# Mutations in a minibinder against a WXG100 family protein

The target is a WXG100 family type VII secretion target from Actinocatenispora.

Target sequence: MLAGSTVDLSGVLGTLRDRYAEVLFAHRRAATGDPVALRAAGRTHHTQADRIDGAATDLADRTLSDDWTGPAATAYRQWAGTLGRDLAGCSTVLRRQSDVLSGAADALESAASDIDRLRGEFDRQFASLVASAGSVPVDQVGAVLTSARSLGDAYLTAAGTVSTALGRALGALAA

Starting binder: MIWILRSKKNPGKFFVLPFDTDDPEEVASLLRSMVSALREQGKKSPLLELLEEIVEDEDPEDNVESLN

Backbone model:
Amino acid sequence: MLAGSTVDLSGVLGTLRDRYAEVLFAHRRAATGDPVALRAAGRTHHTQADRIDGAATDLADRTLSDDWTGPAATAYRQWAGTLGRDLAGCSTVLRRQSDVLSGAADALESAASDIDRLRGEFDRQFASLVASAGSVPVDQVGAVLTSARSLGDAYLTAAGTVSTALGRALGALAA
Amino acid sequence: MIWILRSKKNPGKFFVLPFDTDDPEEVASLLRSMVSALREQGKKSPLLELLEEIVEDEDPEDNVESLN
Repeated sequence: MLAGSTVDLSGVLGTLRDRYAEVLFAHRRAATGDPVALRAAGRTHHTQADRIDGAATDLADRTLSDDWTGPAATAYRQWAGTLGRDLAGCSTVLRRQSDVLSGAADALESAASDIDRLRGEFDRQFASLVASAGSVPVDQVGAVLTSARSLGDAYLTAAGTVSTALGRALGALAA
Repeated sequence: MIWILRSKKNPGKFFVLPFDTDDPEEVASLLRSMVSALREQGKKSPLLELLEEIVEDEDPEDNVESLN
């Protein structure tokens, strides 16, 4: 009877799931990066800033004597002051760069974790649709396919939001 | 340790800096980072001018020496 006809949509929904999963995986790959290398570079910048600060402190300690006066003492103190300010500037920049590198590592790890969560949720929810797809009444086929597409599109939108936020964080490093 | 930073091209101009390392390769790496940092600030500096000569030398180890 045409009124009792059903369709097996499990194959079609499986193909659709695989298409969505492939795009979610592309987002996951883009979030992989190399947080270990970024943190190592950050530690190197931090160590270098510490050495520059130590040099600035030692320079300041060696320039102090209230007893030394005259044109040579004045010229030396002016030179040492200029050098000390330049060293402090270097240290400030290197510490900022260290913080940015650590922030990028954190952003990559956070994005990877978020996308992995989205992939797991998508897999579970889509599996529920597939489990009920073996005998779908003909007049409900469009609604089932619309529901499956809406589910997948919602997860692609969420993953896209994560990837956009990651791109902004990484773009700040390039600036 | 005390390091003398001097360009072969301009040996009458030098800086003396106390870096806590005995490895001239670490000093060279540090100087490259300092050049990058000073350039980012956009400040004109006698230190930057000397460091650029040292860092861009084909053999930068010749431009640094320690006072023991």

All structures and binding effects described here were computed, and none was measured in an experiment.

## Round 1: Q41M

Gln41, in the binder's first helix, lay against target Gly89 and Val93 and hydrogen-bonded to the Gly89 backbone. Introduced into the starting design, Q41M produced a predicted gain in binding and became the parent. Methionine kept both packing partners without the hydrogen bond, suggesting that this patch rewards nonpolar contact.

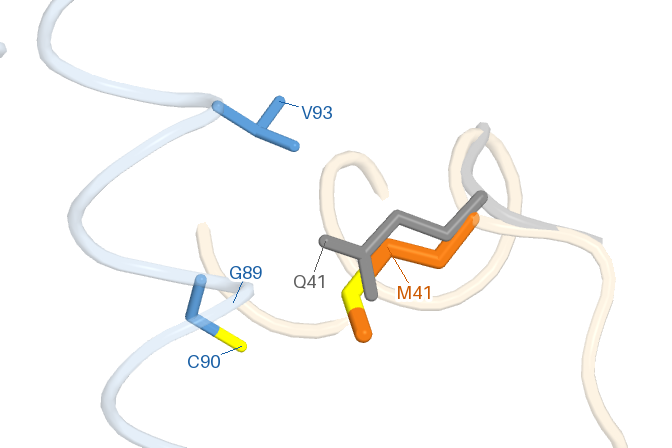
Q41M near target Gly89, Cys90 and Val93, with the old side chain gray, the new one orange and target residues blue. Only one of the repeated predictions is pictured each time, with dashes for its possible hydrogen bonds; a bond that most other predictions lack is treated as absent in the text.

## Round 2: L30P

Leu30, in the same helix, rested on target Gln48 and Ile52. With L30P, the binder was predicted to bind far less strongly, and the parent stayed. Proline reached the same residues, but target Arg51 lost its bonds to binder Asp20 and Glu26. Lacking a backbone NH, proline probably distorted the helix.

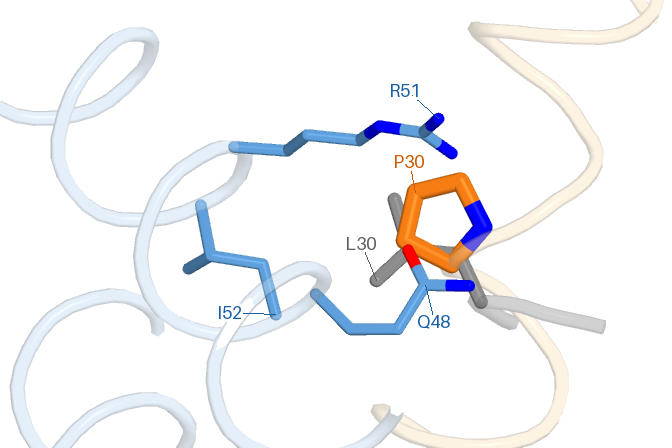
L30P beside target Gln48, Arg51 and Ile52.

## Round 3: T21I and V64F

Binder loop residue Thr21 grazed target Arg51, while Val64, in the third strand, had no steady target contact. The T21I/V64F variant showed improved predicted binding and became the parent. Ile21 packed against Arg51 and Phe64 stayed clear, while binder Asp20 and Ser33 lost hydrogen bonds. Isoleucine may suit arginine's aliphatic stem, but neither mutation was tested alone.

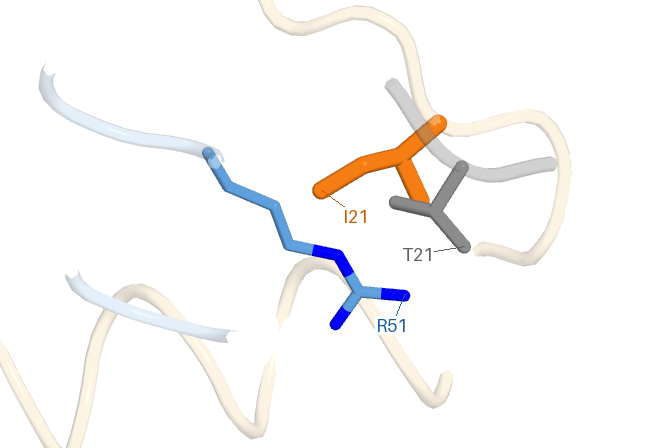
T21I beside target Arg51.

## Round 4: L38I and K43T

The binder's helical Leu38 touched target Asp86 and Cys90, and its loop residue Lys43 formed a salt bridge with Asp86. For the L38I/K43T variant, predicted binding strength shrank sharply, and the pair was dropped. No reliable bound structure emerged. The lost charge or isoleucine's β-branch, less comfortable in a helix, could have been responsible.

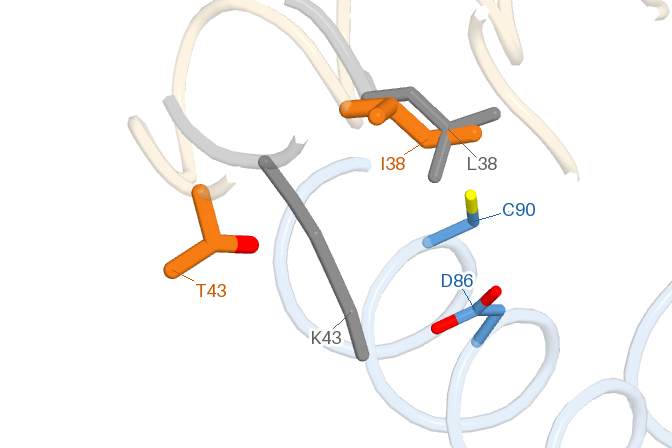
L38I and K43T near target Asp86 and Cys90.

## Round 5: N63Y

Asn63 sat in a binder loop without lasting target contact. N63Y produced a large predicted loss in binding and was discarded. Tyrosine also stayed off the target, and the small shifts elsewhere, including regained hydrogen bonds, did not explain the loss.

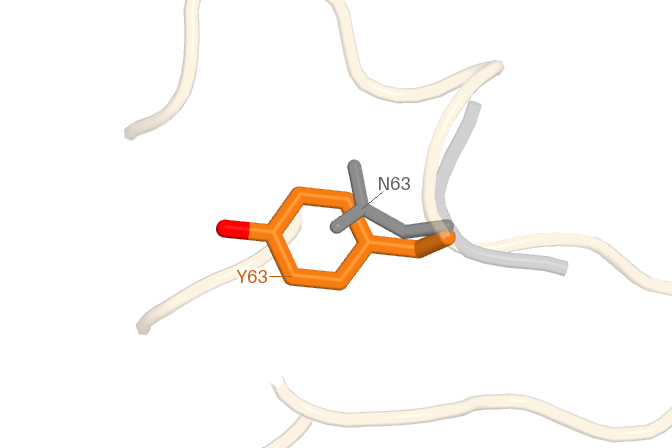
N63Y, with no target residue close enough to draw.

## Round 6: S33E and E40A

In the binder's first helix, Ser33 touched target Leu94, while Glu40 packed on target Val93, paired with Arg96 and hydrogen-bonded to Gln97. With S33E and E40A, binding was predicted to be much weaker, so the parent remained. Glu33 lay against target Gln48, which lost its hydrogen bond to binder Ser29, and Ala40 only brushed Val93. Crowding at 33 and lost contact at 40 were both plausible causes.

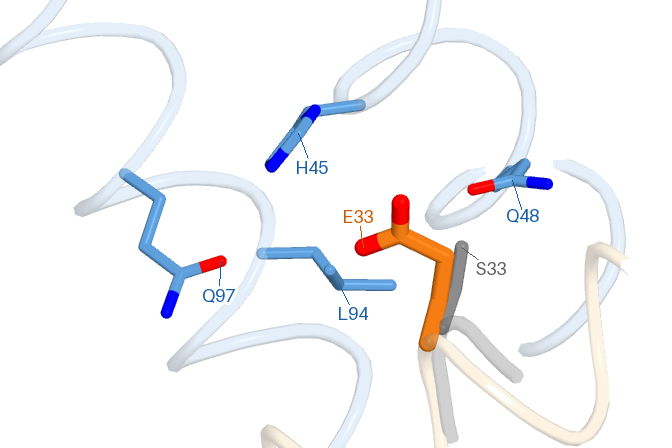
S33E among target His45, Gln48, Leu94 and Gln97.

## Round 7: S29L and L47Y

Binder Ser29 hydrogen-bonded to target Gln48, and Leu47, in the second helix, rested on target Leu83. The S29L/L47Y variant showed greatly reduced predicted binding and was set aside. Leu29 scarcely reached Gln48, whereas Tyr47 kept Leu83 and added packing and a hydrogen bond with target Asp86. These additions apparently did not offset the lost serine bond or the ring's bulk.

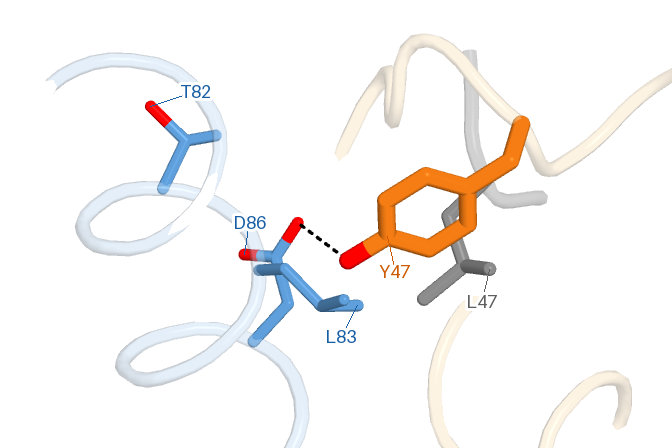
L47Y near target Thr82, Leu83 and Asp86.

## Round 8: L38V and M41R

Binder Leu38 lay on target Asp86 and Cys90, and Met41 covered target Gly89 and Val93. For the L38V/M41R variant, computed binding strength fell steeply, and the parent stood. The complex could not be modelled with confidence. A charge over the nonpolar patch, another β-branched residue at 38, or both may have been at fault.

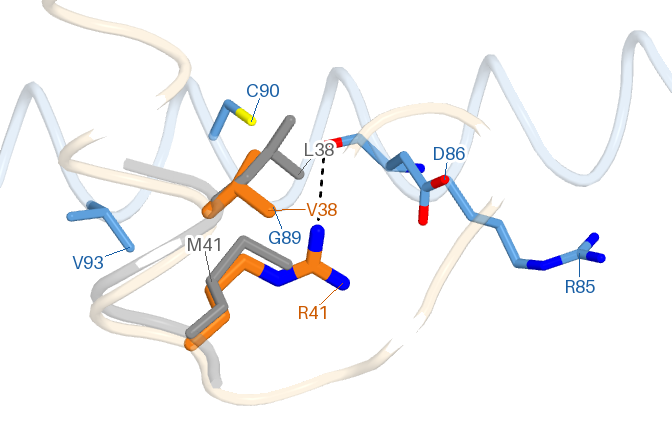
M41R and L38V near target Arg85, Asp86, Gly89, Cys90 and Val93.

## Round 9: F15I and A37Y

Phe15, in the binder's second strand, packed against target Trp79 and Leu83, and helical Ala37 against target Cys90 and Val93. Together, F15I and A37Y produced a large predicted loss in binding and were rejected. The binder found no dependable placement. Tyrosine may have overfilled the space that alanine occupied, although F15I could have contributed.

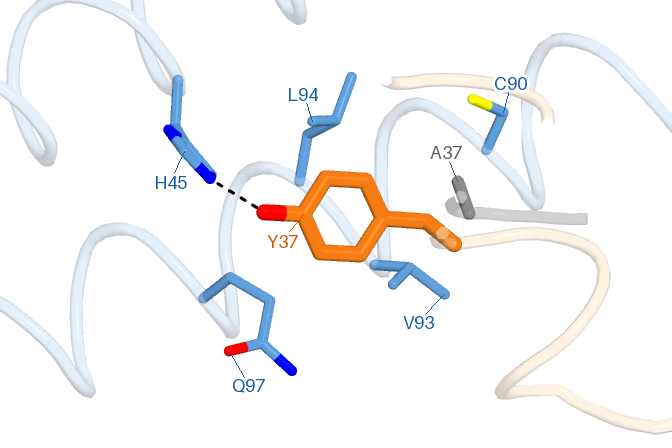
A37Y among target His45, Cys90, Val93, Leu94 and Gln97.

## Round 10: F19I and A37S

Binder loop residue Phe19 touched target Ala55, and Ala37 faced target Cys90 and Val93. With F19I and A37S, the binder was expected to bind far less strongly, leaving the parent in place. Both new residues kept those partners, but binder Phe15 lost target Trp79, and binder Leu17 lost target Leu83. A smaller residue at 19 or a hydroxyl at 37 may have shifted the binder's seating.

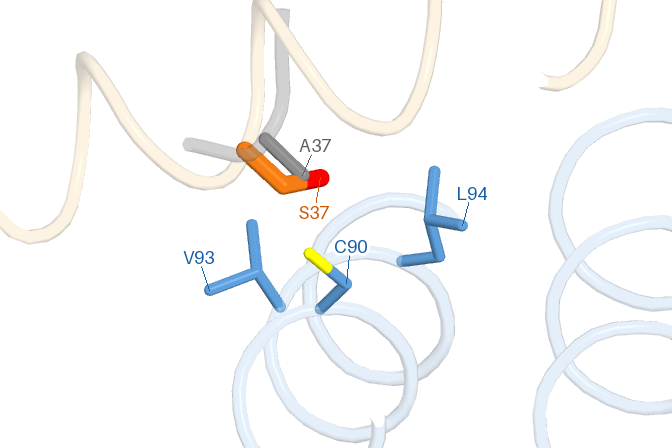
A37S beside target Cys90, Val93 and Leu94.

## Round 11: I4K and V16E

Ile4 and Val16, in the binder's first and second strands, made no steady target contact. The I4K/V16E variant showed improved predicted binding and became the parent. Neither new residue engaged the target, but binder Asp20, Ser33 and Ser45 regained hydrogen bonds to target Arg51, Gln48 and Asp86, respectively. The benefit was presumably indirect, since two of these bonds had also returned with N63Y.

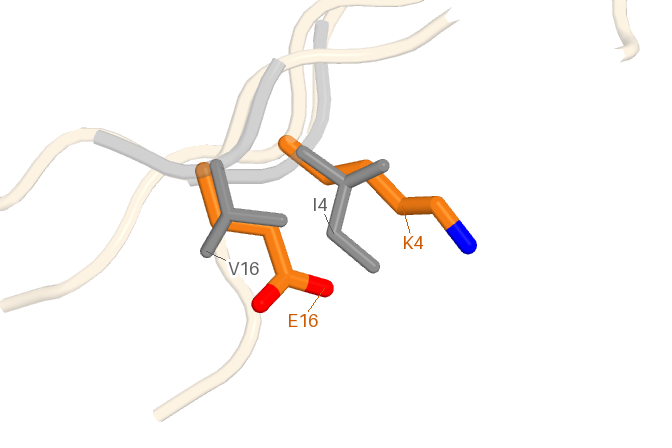
V16E and I4K, with no target residue close enough to draw.

## Round 12: I2D and F15M

Binder Ile2, near the N-terminus, skimmed target Arg62, while Phe15 lay on target Trp79 and Leu83. For the I2D/F15M variant, predicted binding strength held about level, and the parent was kept. Asp2 formed a salt bridge with Arg62, while Met15 only grazed Leu83. The changes may have cancelled, or each mattered little.

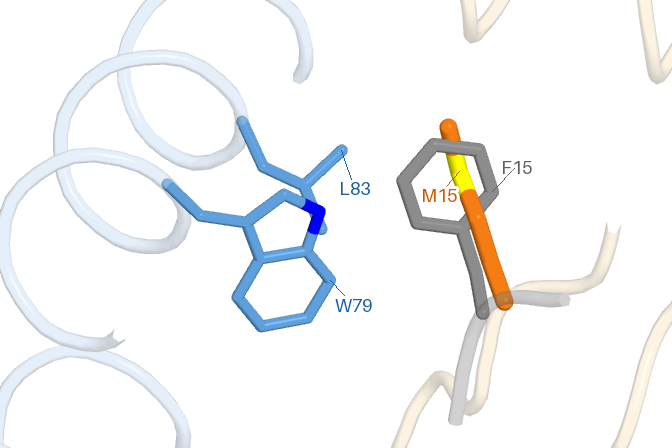
F15M beside target Trp79 and Leu83.

## Round 13: F15M and D20A

F15M again replaced the ring facing target Trp79 and Leu83, now alongside D20A at a binder loop residue whose backbone hydrogen-bonded to target Arg51. The pair produced essentially no net change in predicted binding and was not adopted. Met15 touched both partners lightly, and Ala20 kept the bond, which needs no particular side chain. The ring at 15 thus appeared dispensable.

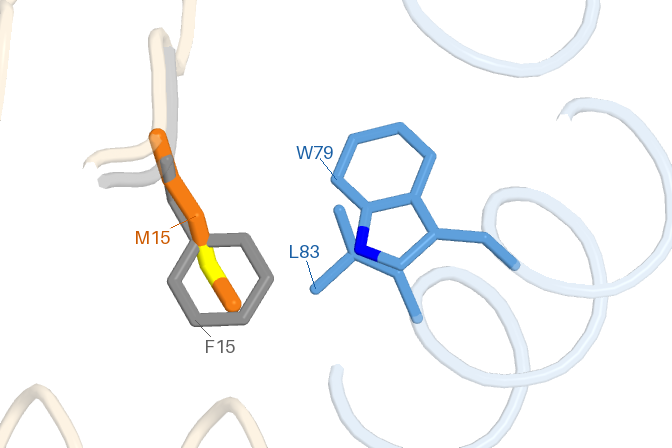
F15M near target Trp79 and Leu83.

## Round 14: E40Y and K43Y

Binder Glu40 paired with target Arg96 and hydrogen-bonded to Gln97, while Lys43 paired with target Asp86. With E40Y and K43Y, the binder was predicted to bind less strongly, and the parent stayed. Tyr40 packed on target Val93 and hydrogen-bonded to Arg96, but Tyr43 hardly met Asp86. These contacts probably could not replace two salt bridges.

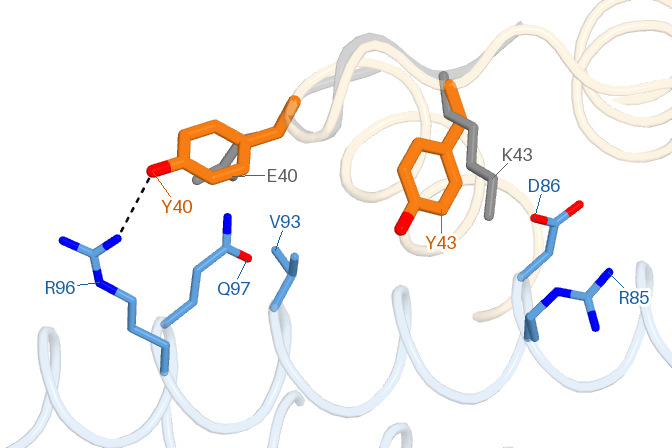
E40Y and K43Y near target Arg85, Asp86, Val93, Arg96 and Gln97.

## Round 15: L38A and E40I

Binder Leu38 packed against target Asp86 and Cys90, and Glu40 bonded to target Arg96 and Gln97. The L38A/E40I variant showed roughly unchanged predicted binding and was not carried forward. Ala38 lost steady contact, Ile40 packed on target Val93 and Gln97, and binder Ser29, Leu30 and Ser33 added contacts around target Gln48 and Arg51. New packing may have compensated. The earlier losses involving position 38 were therefore unlikely to reflect missing leucine contacts alone.

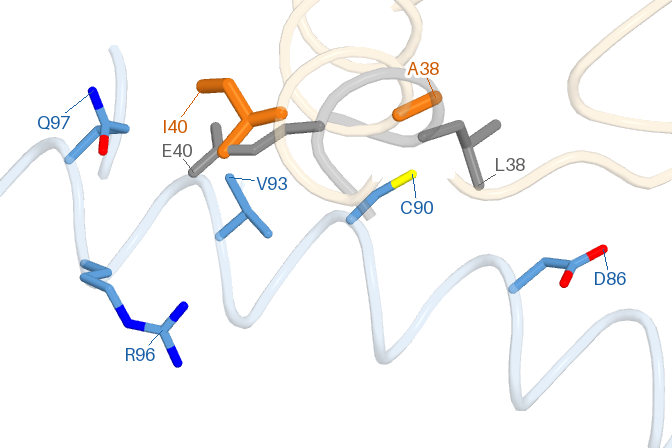
E40I and L38A near target Asp86, Cys90, Val93, Arg96 and Gln97.

## Round 16: F15M and M34Y

Binder Phe15 contacted target Trp79 and Leu83, and Met34, in the first helix, lay between target Ile52 and Cys90. For the F15M/M34Y variant, predicted binding strength shrank drastically, and the parent was retained. No credible complex emerged. Because F15M had twice been tolerated, suspicion fell on the rigid tyrosine replacing a flexible methionine, though it was never tested alone.

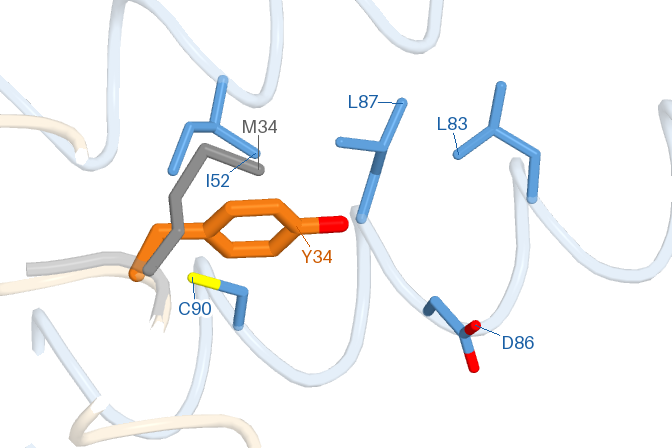
M34Y among target Ile52, Leu83, Asp86, Leu87 and Cys90.

## What the target wants from a binder

The best design came from round 11 and carried I4K, V16E, T21I, Q41M and V64F. Its predicted binding was far better than that of the starting design.

Final binder: MIWKLRSKKNPGKFFELPFDIDDPEEVASLLRSMVSALREMGKKSPLLELLEEIVEDEDPEDNFESLN

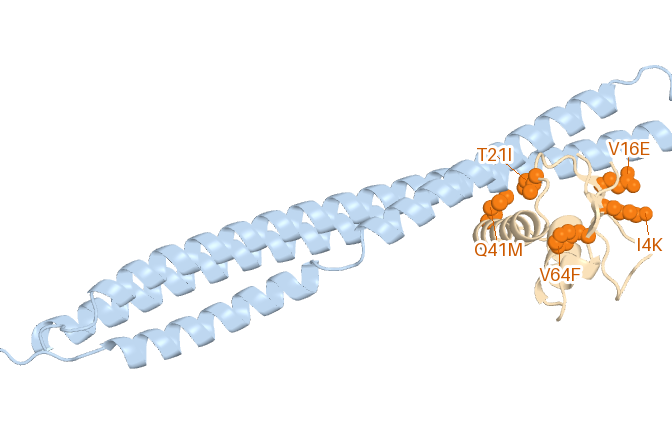
The final complex, with the target pale blue, the binder pale orange and side chains differing from the start as orange spheres.

The predictions favor a binder helix that lays nonpolar side chains along target Ile52, Gly89, Cys90 and Val93: leucine at 30, flexible methionines at 34 and 41, and a small alanine at 37. Of these, only methionine at 41 was shown to help on its own. Binder Phe15, Leu17 and Leu47 extend this surface to target Trp79 and Leu83, while Pro18 and Phe19 cover target Ala55.

Around that core, the favored design places small serines at 29 and 33 by target Gln48, Glu26 and Ile21 by target Arg51, Lys43 and Ser45 by target Asp86, and Glu40 by target Arg96. Binder positions 15, 20, 38 and 40 tolerated change in particular pairings.

The predictions argue against proline at 30 and tyrosine at 63. Less certainly, because these mutations came in pairs, they disfavor aromatic bulk at 34, 37 or 47, charge at 33 or 41, β-branching at 38, and removal of the lysine at 43 or the serine at 29.